Changes to a minibinder against a polymerase beta nucleotidyltransferase domain

The target was a polymerase beta nucleotidyltransferase domain-containing protein from Planctomycetota.

Target sequence: MAAELNQDILKTINAYLNVLREHHLSFESVWLFGSFAENRAFEDSDIDIAMVMTGVENKFYKELELTKYRRGVDSRIEPHIINADDIDSPLYKEVTKRGIRIA

Starting binder: MSAVERALRYLRSIREKVKAGKIDRREYKEEKKKLIEKLSRMPLSREEKRALKDMFLYVRDANEEMEERRRQ

All structures and binding effects came from evaluating computer-built interfaces, and none was measured.

Step 1. Once leucine 39, arginine 46 and leucine 52 were all changed to alanine, predicted affinity was far lower, and the starting binder remained the template. No reliable pose emerged. Both leucines had rested on target Phe60, while Arg46 had lain against target Phe33 and His80 and paired with Glu94. The individual costs could not be separated.

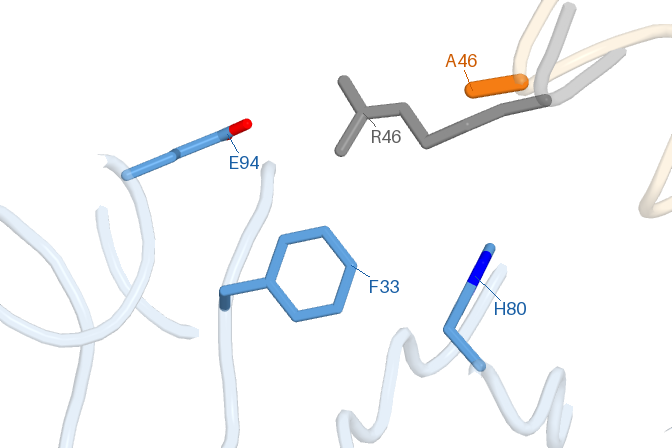
Arginine 46 to alanine, overlaid on the earlier pose near target Phe33, His80 and Glu94, with the old side chain gray, the new orange and target residues blue. In every panel, a dashed line is a polar contact in that particular model; the discussion ignores those that don't recur across predictions.

Step 2. Grafting serine 45 to threonine and arginine 60 to glutamine onto the template improved its predicted grip, making this the new template. Loop position 45 made no lasting contact either way. Binder Arg60 had pressed against target Lys68, whereas neutral glutamine only grazed it, plausibly easing repulsion between positive charges.

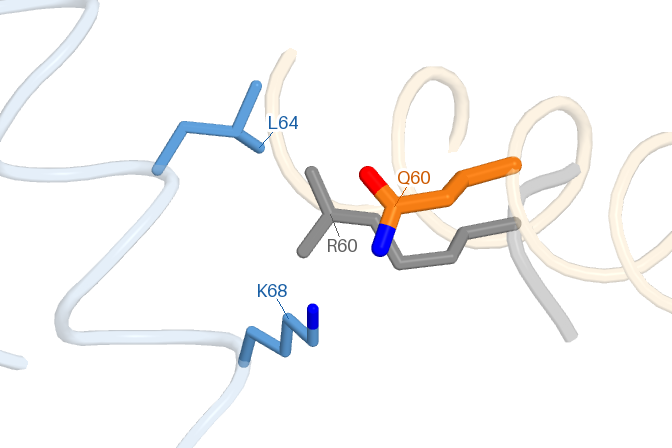
Arginine 60 to glutamine, with target Leu64 and Lys68.

Step 3. For arginine 46 to histidine, leucine 52 to threonine and leucine 57 to glutamine, the prediction was much worse binding, with no dependable pose. Histidine was probably a poor substitute in Arg46's salt bridge to target Glu94. The other changes put polar groups where Leu52 had covered target Phe60 and Leu57 had met Thr67 and Lys68.

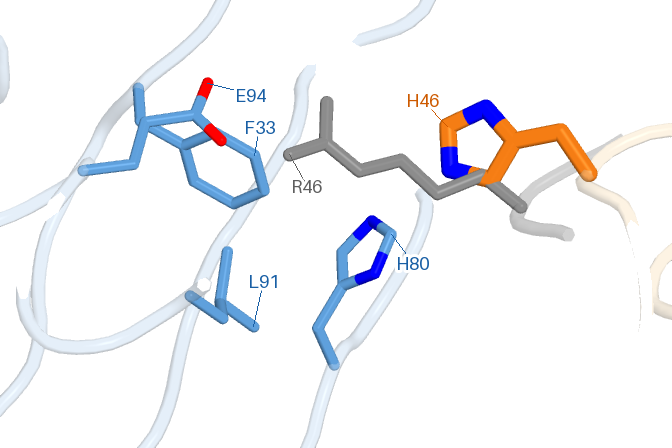
Arginine 46 to histidine, with target Phe33, His80, Leu91 and Glu94.

Step 4. Modeling suggested that, upon changing lysine 32 to phenylalanine and aspartate 54 to tryptophan, the binder lost much of its affinity. It could not be placed with confidence. Lys32 had made no steady contact, while Asp54 had paired with target Arg70, close to the like-charged Glu78. A bulky ring may have fitted poorly among these charges.

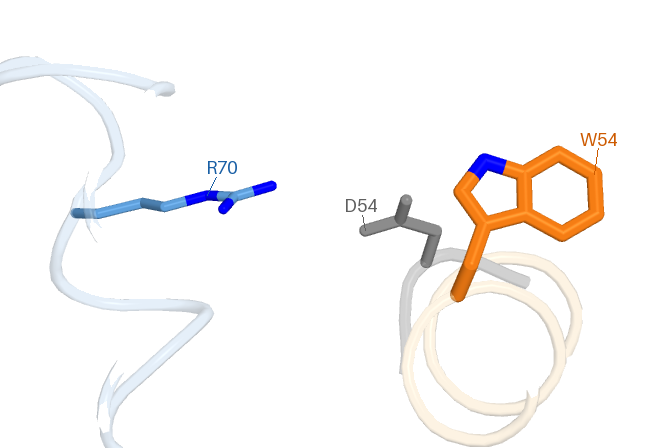
Aspartate 54 to tryptophan, with target Arg70.

Step 5. With serine 40 to alanine and arginine 50 to tryptophan in the sequence, expected affinity fell sharply and the pose was unresolved. Alanine lacked the hydroxyl with which Ser40 could hydrogen-bond to target Asn58. Tryptophan could not replace Arg50's salt bridge to target Asp46, and may have crowded Glu78.

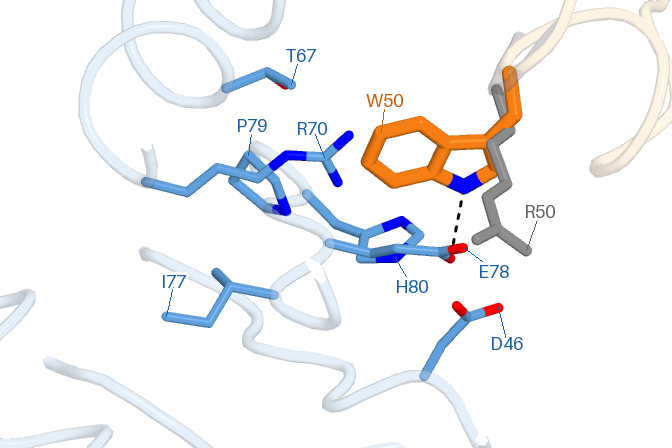
Arginine 50 to tryptophan, with target Asp46, Thr67, Arg70 and Ile77 through His80.

Step 6. Adding leucine 44 to lysine and phenylalanine 56 to asparagine greatly loosened the template's predicted grip, leaving no trustworthy pose. Leu44, in the binder's loop, had touched target Phe60, and Phe56 had covered both Phe60 and Leu64. Polar replacements were presumably ill suited to this hydrophobic patch.

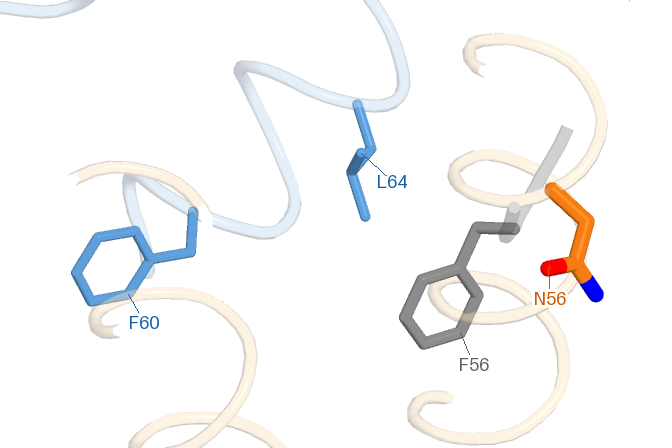
Phenylalanine 56 to asparagine, with target Phe60 and Leu64.

Step 7. For isoleucine 36 to serine, lysine 49 to phenylalanine and aspartate 61 to glutamate, the computed verdict was far worse. No convincing complex formed. Serine offered little to replace Ile36's packing on target Phe60 and Tyr61, and phenylalanine lacked the charge Lys49 had presented to Glu63. Glutamate kept Asp61's charge, which had paired with target Arg71, but added length.

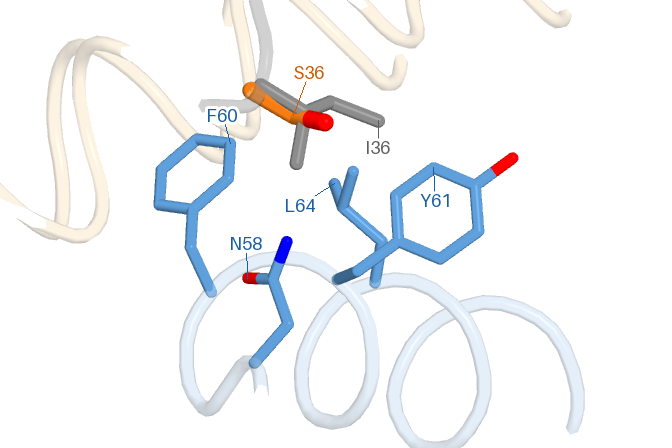
Isoleucine 36 to serine, with target Asn58, Phe60, Tyr61 and Leu64.

Step 8. Modeling indicated that, with lysine 38 to leucine, aspartate 54 to glutamate and glutamine 60 to arginine, the binder lost affinity. Arg60 again brought positive charge against target Lys68, consistent with the repulsion inferred in step 2. However, Glu54 also gave up the salt bridge to target Arg70, and Ser40 lost its hydrogen bond to Asn58. Position 38 stayed clear of the target.

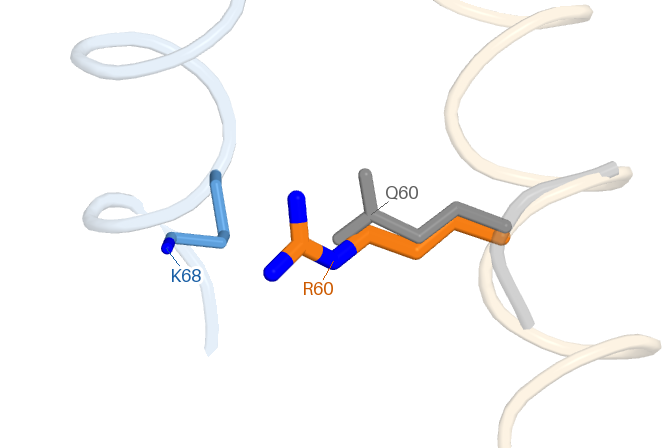
Glutamine 60 to arginine, with target Lys68.

Step 9. Once leucine 39 to alanine and lysine 53 to isoleucine were in place, predicted affinity was higher, and this became the template. Ala39 still reached target Phe60. Lys53 had formed salt bridges with target Glu63 and Glu78 and a hydrogen bond to Pro79's backbone. Isoleucine surrendered these but kept the packing on Phe60, Glu63 and Leu64 and added Thr67, suggesting that a compact hydrophobic group suited the site. The gain came despite lost contacts at binder Ile36, Ser40 and Arg46.

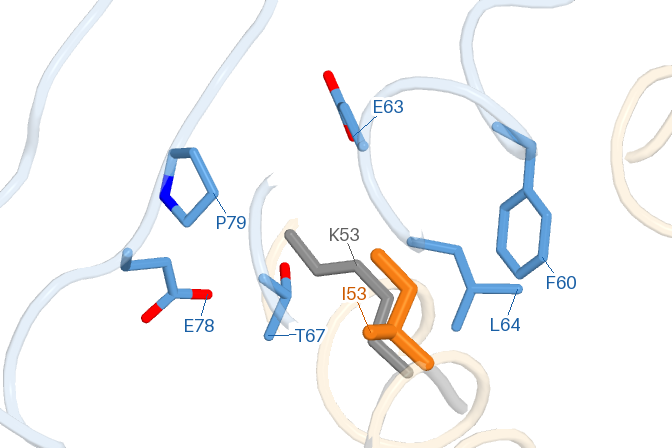
Lysine 53 to isoleucine, with target Phe60, Glu63, Leu64, Thr67, Glu78 and Pro79.

Step 10. Grafting alanine 39 to isoleucine, lysine 49 to serine and arginine 50 to phenylalanine onto the template weakened its modeled grip severely. Ile39 still met target Phe60, but the pose shifted and Leu44 left that ring. Ser49 lost the salt bridge to target Glu63, and Phe50 lost those to Asp46 and Glu78. Removing positive charges from this acidic surface was a likely cause.

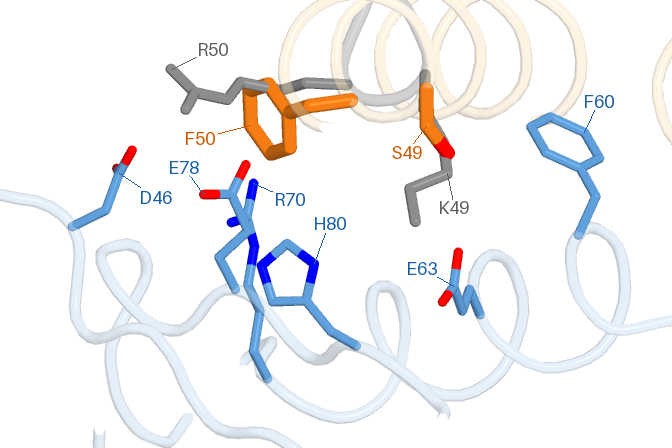
Arginine 50 to phenylalanine and lysine 49 to serine, with target Asp46, Phe60, Glu63, Arg70, Glu78 and His80.

Step 11. For glutamate 31 to arginine, lysine 32 to methionine and lysine 38 to glutamate, the prediction was essentially no difference, and the template stayed. None of these second-helix positions engaged the target before or after. Binder Asp54 came near the like-charged target Glu78 without evident cost.

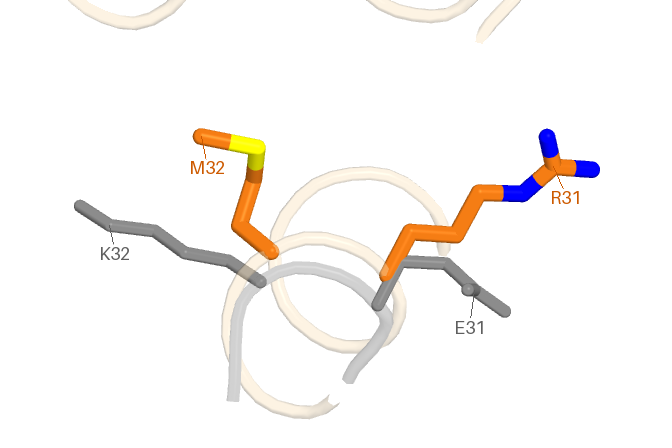
Glutamate 31 to arginine and lysine 32 to methionine, with no target residue close enough to draw.

Step 12. Modeling suggested that, upon changing lysine 29 to glutamate and glutamate 31 to arginine, the binder roughly retained its affinity. Both charge reversals lay outside the interface, and neither was carried forward.

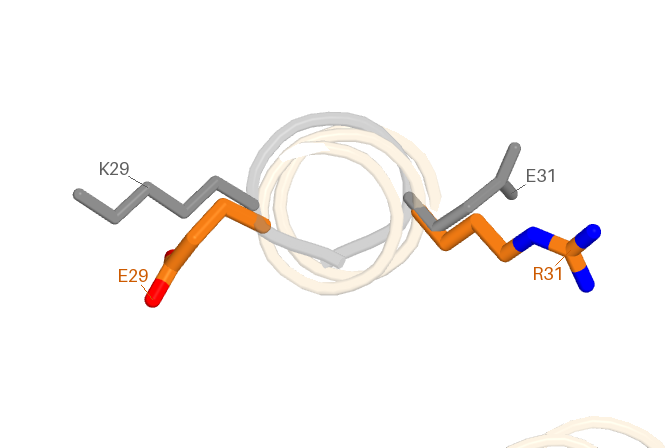
Lysine 29 to glutamate and glutamate 31 to arginine, with no target residue in range.

Step 13. With arginine 9 to alanine and proline 43 to serine in the sequence, expected affinity was about unchanged, so the template stood. Neither position, in the first helix and the loop respectively, held the target. Elsewhere, binder Arg46 gained a salt bridge to target Asp46, while Asp54 lost its bridge to target Arg70 and Arg50 approached that same positive residue.

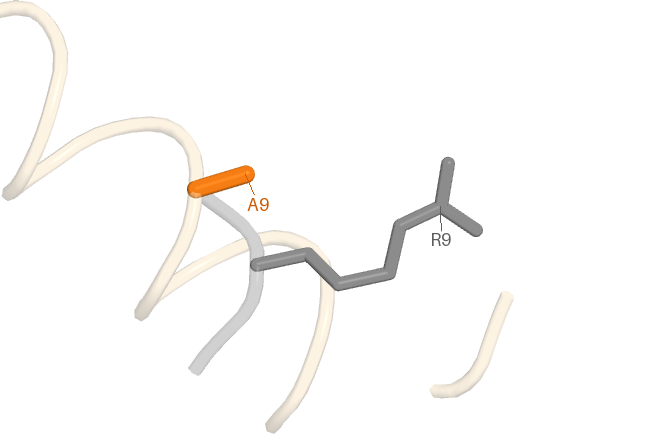
Arginine 9 to alanine, with no target residue nearby.

Step 14. Adding lysine 38 to glutamate, serine 40 to glycine and proline 43 to serine tightened the predicted grip, and the template was updated. Positions 38 and 43 remained out of contact, and Gly40, like the serine, only brushed target Asn58 and Phe60. Binder Ile36 gained a backbone hydrogen bond to Asn58, and Arg46 paired with target Asp46, although Asp54 lost Arg70. Glycine may have let the second helix settle closer, but it was never tested alone.

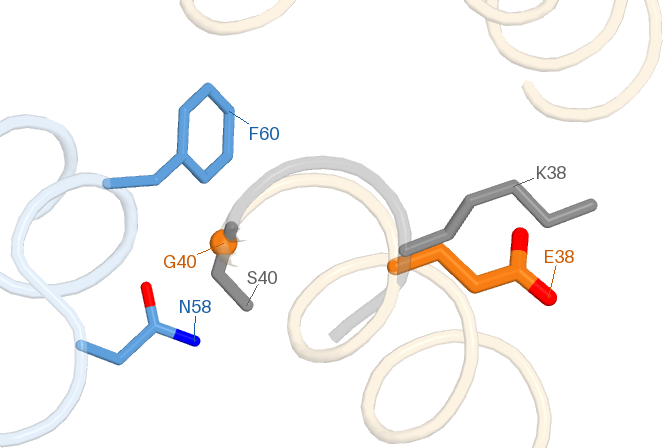
Serine 40 to glycine and lysine 38 to glutamate, with target Asn58 and Phe60.

Step 15. For arginine 46 to asparagine and phenylalanine 56 to tyrosine, the computed verdict was much worse. Arg46 had by then been bridging target Asp46, Asp48 and Glu78, whereas the short, neutral asparagine merely skimmed His80. Tyr56 kept target Leu64 but lost Phe60, as did Leu44, although Ile36 regained it. Both the charge pairing and the hydrophobic fit appeared to suffer.

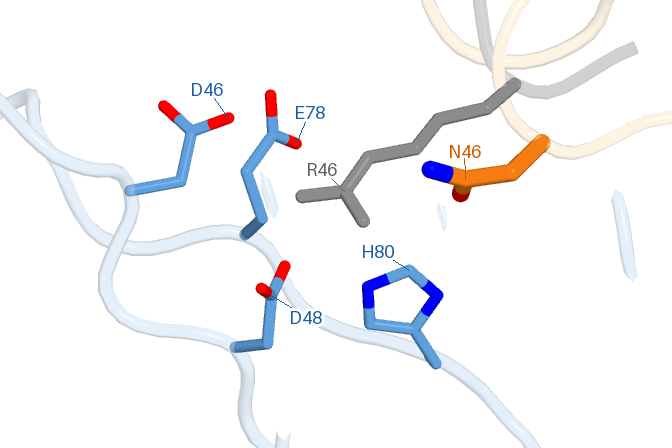
Arginine 46 to asparagine, with target Asp46, Asp48, Glu78 and His80.

Step 16. Modeling indicated that, with isoleucine 53 to tryptophan and aspartate 54 to serine, the binder lost a great deal of affinity. Trp53 kept target Phe60 and Glu63 but traded Leu64 and Thr67 for Glu78, perhaps being too large for isoleucine's place. Ser54 gave up only a faint contact with target Arg70.

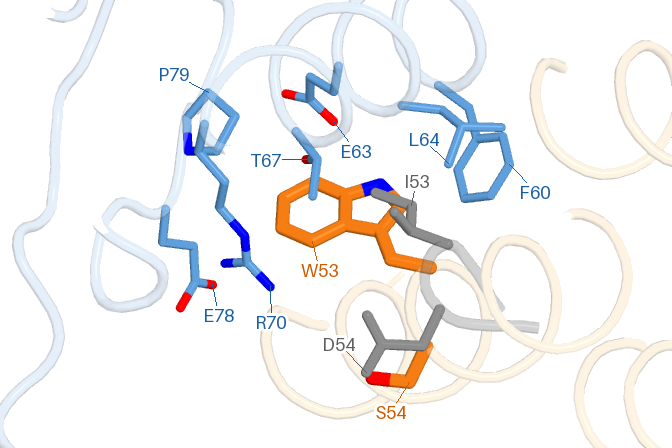
Isoleucine 53 to tryptophan and aspartate 54 to serine, with target Phe60, Glu63, Leu64, Thr67, Arg70, Glu78 and Pro79.

Step 17. Once tyrosine 10 to aspartate, aspartate 54 to glutamate and methionine 55 to alanine were introduced, predicted affinity was higher, and all were kept. None of the new side chains steadily touched the target, and position 54 lost its slight contact with target Arg70. The contacts did not explain the gain.

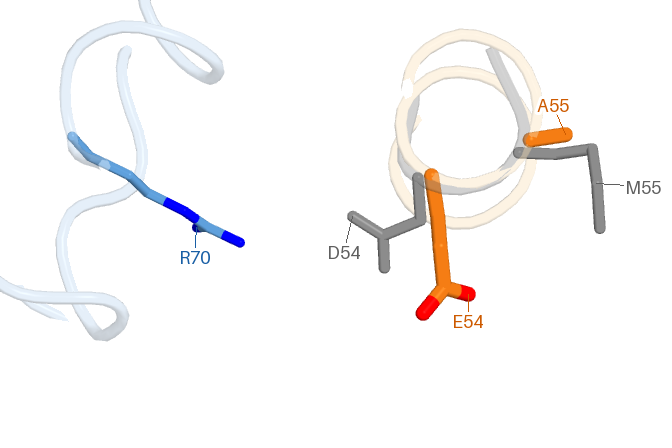
Aspartate 54 to glutamate and methionine 55 to alanine, with target Arg70.

The step 17 design was the best overall, combining the changes from steps 2, 9, 14 and 17. It had a confidently modeled interface and was predicted to bind far better than the starting binder.

Final binder: MSAVERALRDLRSIREKVKAGKIDRREYKEEKKKLIEEAGRMSLTREEKRALIEAFLYVQDANEEMEERRRQ

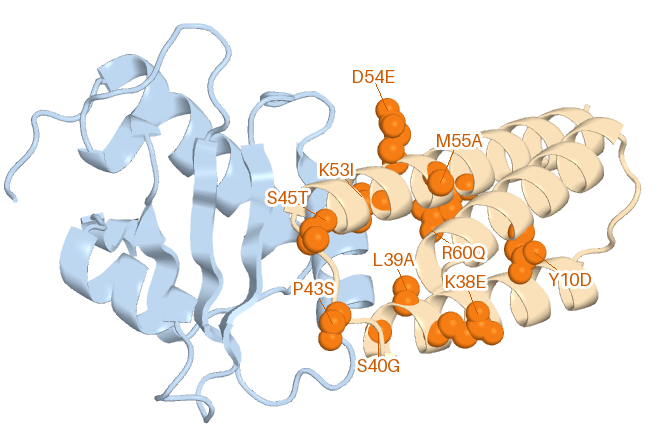
The final complex, with the target pale blue, the binder pale orange and side chains differing from the start as orange spheres.

The predictions favored hydrophobic cover for target Phe60 and Leu64, supplied by binder Ala39, Leu44, Leu52, Ile53, Phe56 and Leu57. Binder Ile36 added packing on Tyr61 and a backbone hydrogen bond to Asn58. Size appeared to matter: alanine sufficed at 39, and designs with isoleucine at 53 outperformed those with lysine or tryptophan.

Around this patch, they favored complementary charges. Binder Arg46 and Arg50 served the acidic cluster of target Asp46, Asp48 and Glu78, and Lys49 served Glu63. Binder Asp61 and Glu64 paired with target Arg71 and Lys68, respectively, while position 60 did better as neutral glutamine. The salt bridge from position 54 to target Arg70 seemed dispensable.

Because changes came in groups, each preference remained an inference. The predictions argued against removing the positive charges at 46, 49 and 50, placing polar groups at 36, 44, 52, 56 or 57, putting tryptophan at 50, 53 or 54, and setting a positive charge beside target Lys68.